# Side-chain edits in a nanobody against a four helix bundle protein

The target was a four helix bundle protein from a Deltaproteobacteria bacterium.

Target sequence: MTALTRPALGGGGAASRAKELQVQNFQCYQLSIGAVRMVRPLIERIEVHDRDLGRQLRRCVSSVPLNVAEGSRSAGRNRQARYANAMGSARESTACLETAEALGYLGADELPVAVDRLDHIVAILFRLCR

Starting nanobody: QVQLQESGGGLVQAGGSLRLSCAASGFTFEDYVMGWYRQAPGKEREFVAWINFRDKIYYADSVKGRFTISRDNAKNTVYLQMNSLKPEDTAVYYCARHDVFSEDGKFYWGQGTQVTVSS

This is the structural model for those sequences.
């Protein structure tokens, strides 16, 4: 994944850094939309058993791309706050999925792909907040 | 070019142990999720174990407590330690890499290694 590796660039460091941030933000947004698509059928399965847990997962997973998009248009503390919110929502989404599996609404085999996507989103957002 | 090569399969008696290895190349290994799946004759390929890039681990219920997945990023290798083997563990075991950017969660697969557990 190219978002985890960056070449050092001389001379044009500020412009190079801005370009790297734009690429990472685009990758993060694409992953977060993908996470919503992956999680949607799992939400439906959870809601058969537990409407509140399903609604919570729907709220937090959808919050991720919305905050990423807003953070990409923000600067300074506003950007940091949006990316931090996106991180928190991604972590909460993972917790909802793990809770659903522990309660027997999902099998352990249904978690790895969605959790991997959410973990990569968190890793990118962590770098964007630095 | 993504390549995954499993090894370590063989014939073993019930109660025995095997350690599978999967050598990986063609990508930045430490950045990717690795997993083990298996396929018994006439059955669908099923999940066994999964380790993500942050070493978070998941197991199928049927193997919990008996199998251990691990990775060595310096050697670009993922392992599956299989203890207390049962005849129902007989299958072709596949190493898998998750394609994070795939919308439908595609995997890259090795060619598999046969594990046969006799009673």
């Amino acid at each position: 994944m190219t978002a985890l590796t960056r070449p050092a660039l001389g001379g044009g460091g500020a412009a190079s850094r801005a370009k790297e941030l734009q690429v990472q933000n685009f990758q993060c947004y694409q992953l977060s939309i993908g996470a919503v698509r992956m999680v949607r059928p799992l939400i439906e399965r959870i809601e058969v058993h537990d409407r509140d847990l399903g609604r919570q997962l729907r709220r937090c997973v959808s919050s991720v791309p919305l905050n990423v998009a807003e953070g990409s248009r923000s600067a300074g503390r506003n950007r940091q706050a949006r990316y931090a919110n996106a991180m928190g929502s991604a972590r909460e989404s993972t917790a909802c999925l793990e809770t659903a599996e522990a309660l027997g609404y999902l099998g352990a085999d249904e978690l790895p792909v969605a959790v991997d996507r959410l973990d990569h989103i968190v890793a990118i957002l962590f770098r964007l907040c630095r | 070019q993504v390549q995954l090569q499993e090894s370590g399969g063989g014939l073993v008696q019930a109660g025995g142990s095997l350690r599978l290895s999967c050598a990986a190349s063609g990508f930045t290994f430490e950045d990717y999720v690795m997993g083990w799946y298996r396929q018994a004759p006439g059955k669908e390929r099923e999940f066994v174990a999964w380790i993500n890039f942050r070493d978070k681990i998941y197991y199928a219920d049927s193997v919990k407590g008996r199998f251990t997945i691990s990775r060595d990023n310096a050697k670009n290798t993922v392992y599956l330690q299989m203890n207390s083997l049962k005849p129902e563990d007989t299958a072709v075991y596949y190493c898998a890499r998750h394609d994070v950017f795939s919308e439908d969660g595609k995997f890259y697969w090795g060619q598999g290694t046969q594990v046969t557990v006799s009673s």

All structures and binding outcomes described here were predicted by computation, and none was measured.

## Y32F/N52Q

In the binder, numbered sequentially along its chain, Y32 of CDR1 had no stable target contact, while N52 of CDR2 hydrogen-bonded to target D119. Following Y32F/N52Q, the nanobody was predicted to bind less tightly than the template, meaning the best design so far, here the starting one.

The variant could not be placed reliably on the target. The longer glutamine may have misaligned the bond to D119, but its effect could not be separated from that of Y32F.

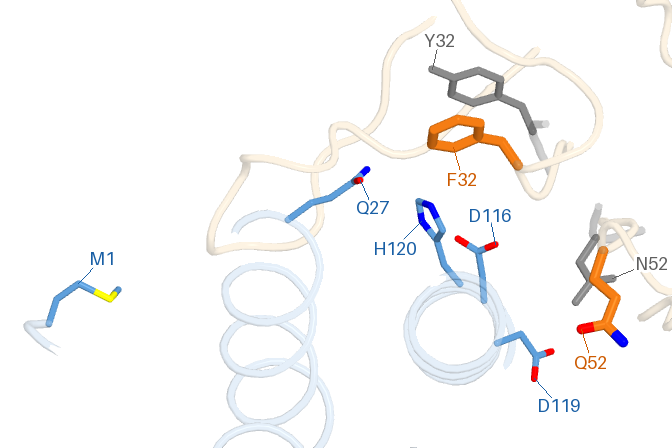
Y32F/N52Q, with old side chains in gray, new ones in orange, and target residues including D116, D119 and H120 in blue. Here and below, any dashes link polar atoms that lie close in one sampled model; the text goes by what most predictions agree on, which may be fewer bonds.

## Y58I

Binder Y58, in CDR2, hydrogen-bonded to target E98 and lay against L111, P112 and V115. Y58I yielded a binder expected to grip the target less firmly than the template.

No dependable model of the complex emerged. Isoleucine is hydrophobic but lacks tyrosine's broad ring and hydroxyl, and either loss could have mattered.

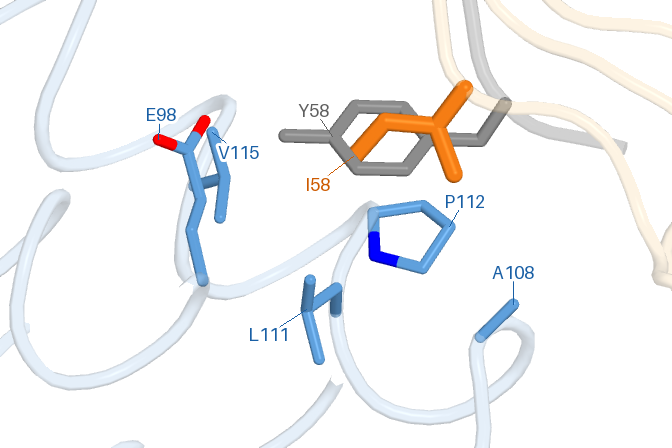
Y58I beside target E98, A108, L111, P112 and V115.

## Y32W/F107Y

These edits enlarged binder Y32, which had no lasting target partner, and added a hydroxyl to F107 of CDR3, which rested on target V113. The Y32W/F107Y variant was predicted to lose affinity relative to the template.

Its binding geometry was uncertain. A polar group beside the nonpolar V113 might have been unfavorable, as might the extra bulk in CDR1.

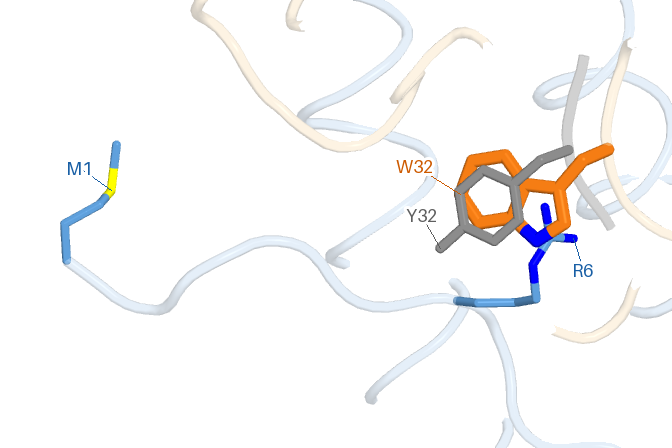
Y32W with target M1 and R6.

## Y32F/H98K

Y32F was next paired with an edit to binder H98, a CDR3 residue that pressed against target D116 and hydrogen-bonded to it. In the Y32F/H98K variant, predicted recognition of the target was poorer than in the template.

The model was too uncertain to show new contacts. Lysine complements aspartate in charge but may have fitted less well than the compact histidine ring, although Y32F could also have contributed.

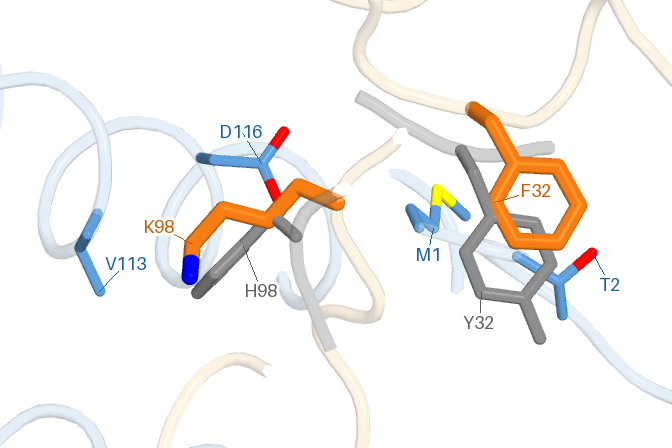
Y32F/H98K with target M1, T2, V113 and D116.

## Y58T

Threonine replaced binder Y58, the partner of target E98 and of the patch formed by L111, P112 and V115. The Y58T variant's computed affinity was lower than the template's.

No trustworthy placement was found. Threonine has a hydroxyl, but it was probably too short to reach E98 or cover the patch.

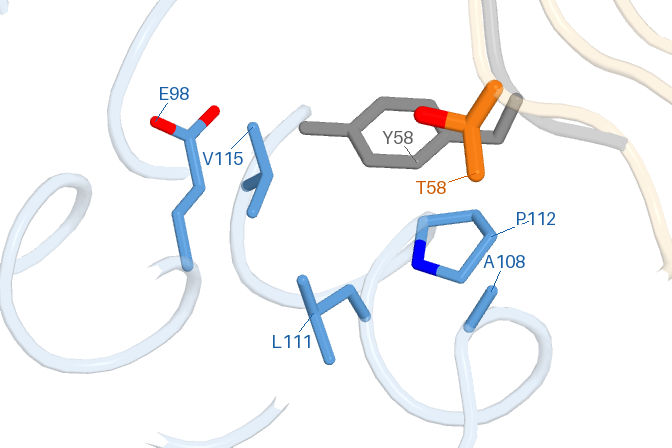
Y58T near target E98, L111, P112 and V115.

## Y58R/F101Y

Arginine replaced binder Y58 beside target E98 and the hydrophobic patch, while F101 of CDR3, which touched target L31, became tyrosine. Following Y58R/F101Y, the binder was expected to hold the target less tightly than the template.

Its contacts could not be assigned with confidence. Both edits added polarity next to nonpolar target surface, so either could have been responsible.

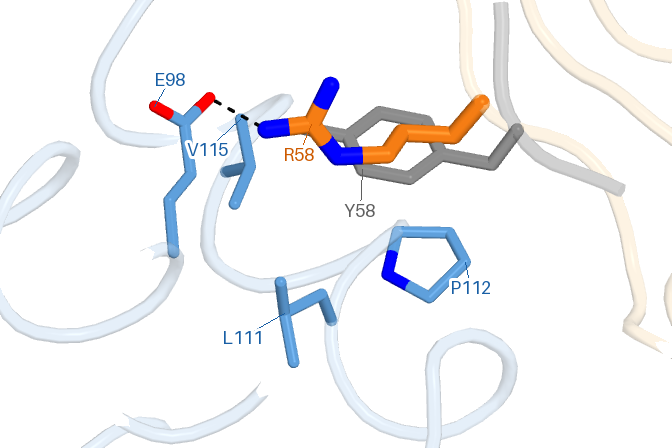
Y58R with target E98, L111, P112 and V115.

## Y58R

Made alone, Y58R exchanged the binder's ring on target L111, P112 and V115 for a positive side chain that could in principle pair with E98. It yielded a binder predicted to grip less firmly than the template.

Again the complex was unresolved, but Y58R was enough to cause a loss without F101Y. Together with the isoleucine and threonine results, this suggested that the site favored tyrosine's shape and reach. The starting design remained the template.

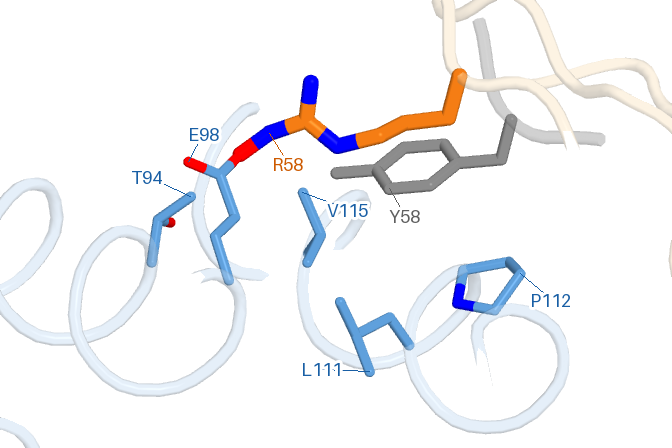
Y58R among target T94, E98, L111, P112 and V115.

## D31S/K56F

Binder D31, in CDR1, made a backbone hydrogen bond to target H120, and binder K56, in CDR2, formed a salt bridge with target E98. The D31S/K56F variant lost predicted affinity compared with the template.

There was no reliable structure to inspect. A backbone bond can survive a side-chain swap, whereas phenylalanine cannot form a salt bridge, so K56F was the more plausible cause, though it was not tested alone.

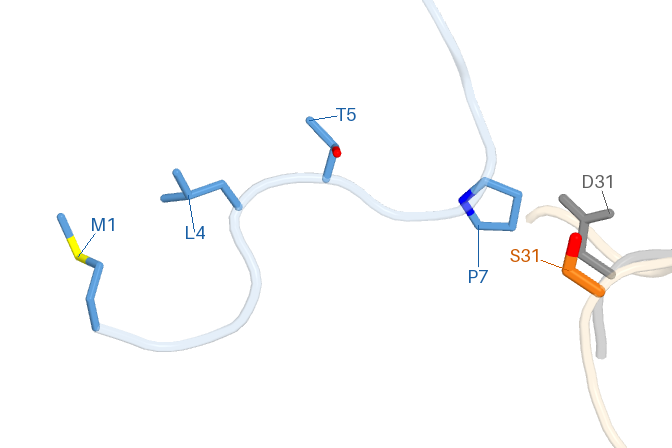
D31S with target M1, L4, T5 and P7.

## R54I/K56R

In CDR2, binder R54 only grazed target D119 and V122, while binder K56 paired with target E98. In the R54I/K56R variant, predicted recognition was greatly improved, and it became the template.

I54 settled against D119, and R56 formed salt bridges with E98 and D119 while lying on target V115. Target D116 gained a hydrogen bond from binder N52 and lost the one from binder H98. Arginine's broad guanidinium group probably spanned the acidic residues better than lysine could, although the closer fit of I54 may have shared in the gain.

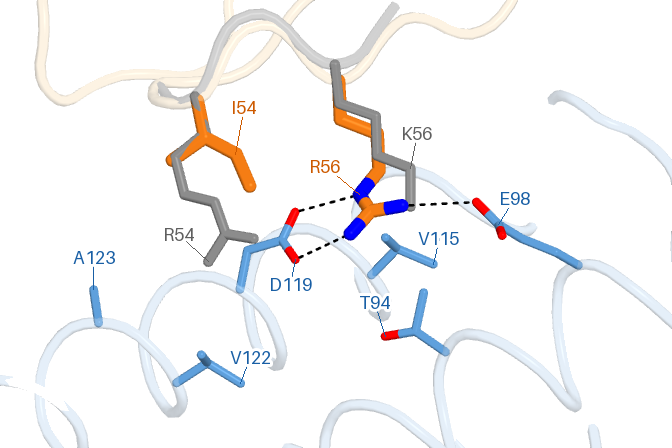
R54I/K56R with target residues including E98, V115, D119 and V122.

## Y59R

Binder Y59, in CDR2, made only glancing contact with target A108. The Y59R variant's computed affinity was about the same as the template's, and the edit was not kept.

R59 likewise just brushed A108, while neighboring binder Y58 traded its packing against target P112 for packing against E98. The side chain at position 59 seemed to contribute little to the interface.

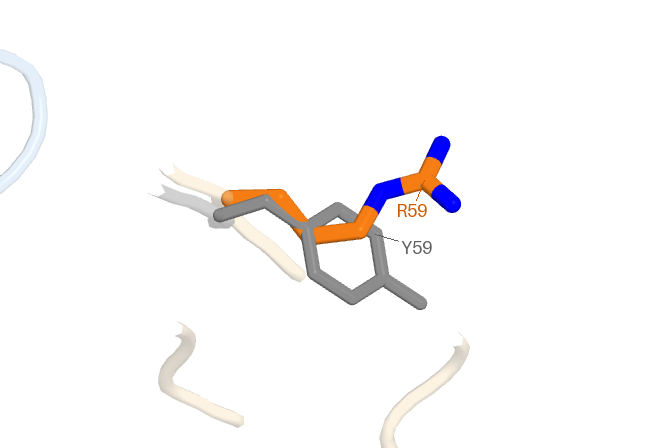
Y59R, with no target residue near enough to be drawn.

## S102D

In this template, S102 of the binder's CDR3 lay at the fringe of target R117. Following S102D, the nanobody was predicted to bind about as tightly as the template, which was retained.

D102 found no consistent partner. An opposite charge nearby apparently offered little when the side chain was not positioned to meet it.

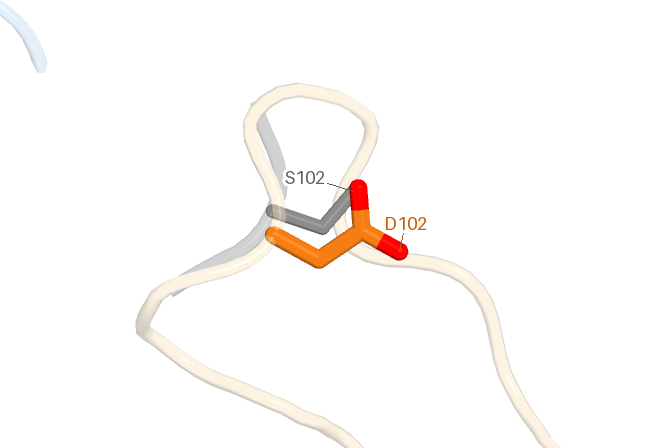
S102D, with no target residue within drawing range.

## V33S

Binder V33, in CDR1, held its branched, nonpolar side chain against target D116. V33S yielded a binder modelled to grip the target far more firmly, and the edit joined R54I/K56R in the template.

S33 hydrogen-bonded to D116. Binder H98 regained its hydrogen bond to D116 and packed against it, binder N52 lost its bond there, and binder F107 came back onto target V113. Valine had probably crowded the charged D116, and a smaller residue may have let the surrounding loops seat better.

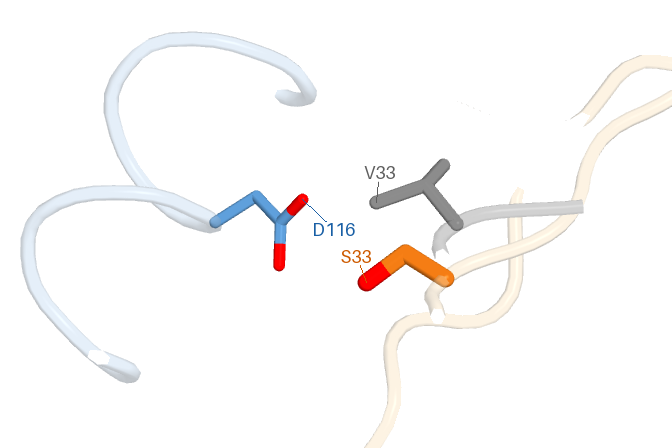
V33S beside target D116.

## Y32G/S33A

Both CDR1 side chains were trimmed: binder Y32, still without a steady partner, and S33, which hydrogen-bonded to target D116. The Y32G/S33A variant was predicted to gain affinity and became the template.

G32 made no stable contact, and A33 only skimmed D116. Binder N52 bonded to D116 again, while binder H98 and V100 lost their contacts with it. These contacts did not readily explain the gain. The serine hydrogen bond was dispensable here, suggesting that small size mattered more at position 33, and glycine may have let the loop adjust, but neither edit was isolated.

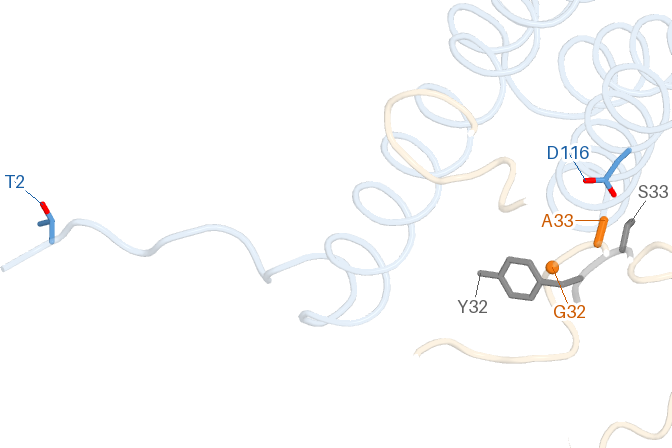
Y32G/S33A with target T2 and D116.

## Y58F/Y59G

Binder Y58 hydrogen-bonded to target E98 and packed against it as well as L111, P112 and V115, whereas binder Y59 scarcely reached target A108. In the Y58F/Y59G variant, modelled recognition was poorer than in the template, and both edits were dropped.

F58 still covered the hydrophobic patch but no longer engaged E98, and G59 stayed marginally in touch with A108. The missing hydroxyl at position 58 was a likely cause, though glycine could also have loosened the adjoining backbone.

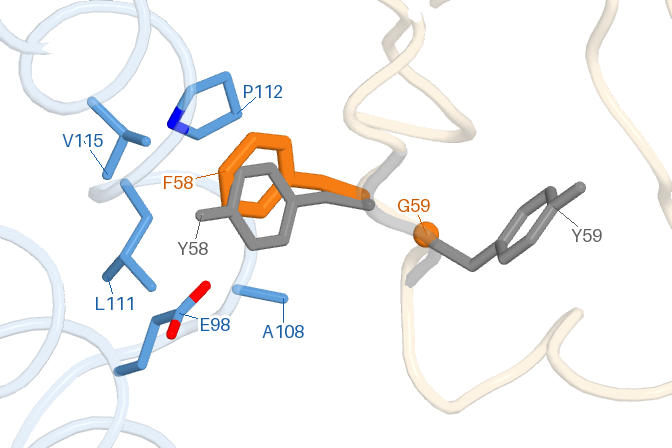
Y58F/Y59G with target E98, A108, L111, P112 and V115.

## S102D/G105D

Aspartates replaced binder S102 and G105 in CDR3, neither of which had a persistent target contact in this template. The S102D/G105D variant's predicted affinity was roughly unchanged, so the template stood.

D102 remained unpaired, D105 formed a salt bridge with target R117, and binder F101 lost contact with target Q27. That loss, or the cost of stripping water from the charges, may have offset the new bridge.

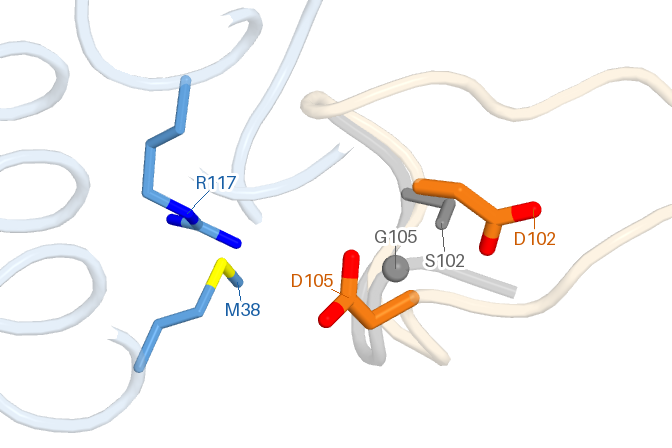
S102D/G105D with target M38 and R117.

## The resulting design: Y32G/V33A/R54I/K56R

The best design overall carried Y32G/V33A/R54I/K56R relative to the start. It was predicted to bind far more tightly than the starting nanobody, and its interface was modelled with confidence.

Final nanobody: QVQLQESGGGLVQAGGSLRLSCAASGFTFEDGAMGWYRQAPGKEREFVAWINFIDRIYYADSVKGRFTISRDNAKNTVYLQMNSLKPEDTAVYYCARHDVFSEDGKFYWGQGTQVTVSS

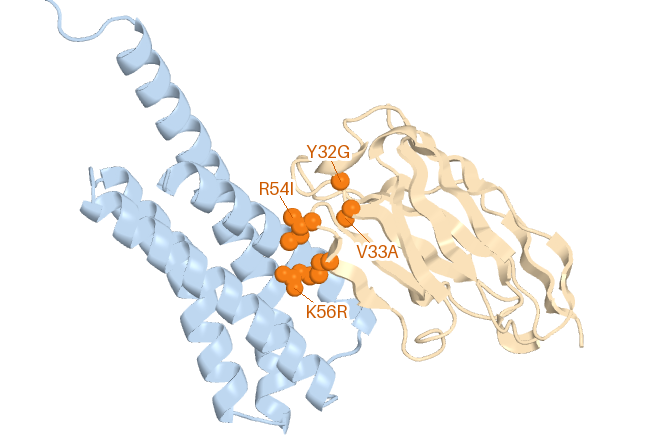
The whole final complex, with the target in pale blue, the binder in pale orange, and side chains that differ from the start as orange spheres.

## What this target wants from a binder

The predictions favored a binder that met the acidic residues on the target's helices, E98, D116 and D119, with well-placed polar groups while covering the nonpolar surface around them. CDR2 did much of this work. Tyrosine at binder position 58 joined E98 to the patch of L111, P112 and V115, arginine at 56 spanned E98 and D119, and asparagine at 52 hydrogen-bonded to D116 and D119. Isoleucine at 54, tested only alongside R56, packed against D119. In CDR1, the models preferred a small residue at 33, facing D116, with alanine next to glycine at 32 the best combination tried.

Hydrophobic binder residues completed the modelled interface. F47 and W50 lay over target P112, F53 against target D119, H120 and A123, V100 against target R117 and H120, F101 against target Q27, L31 and H120, and F107 against target V113. Binder H98 also touched V113, and binder D31 kept its backbone bond to H120.

The predictions argued most clearly against a nonaromatic residue at binder position 58 and against valine at 33. Variants containing N52Q, K56F, Y58F, H98K or F107Y also fared worse, although each carried another edit. New charges at the binder's margins, at positions 59, 102 and 105, brought no predicted benefit, even when a salt bridge formed.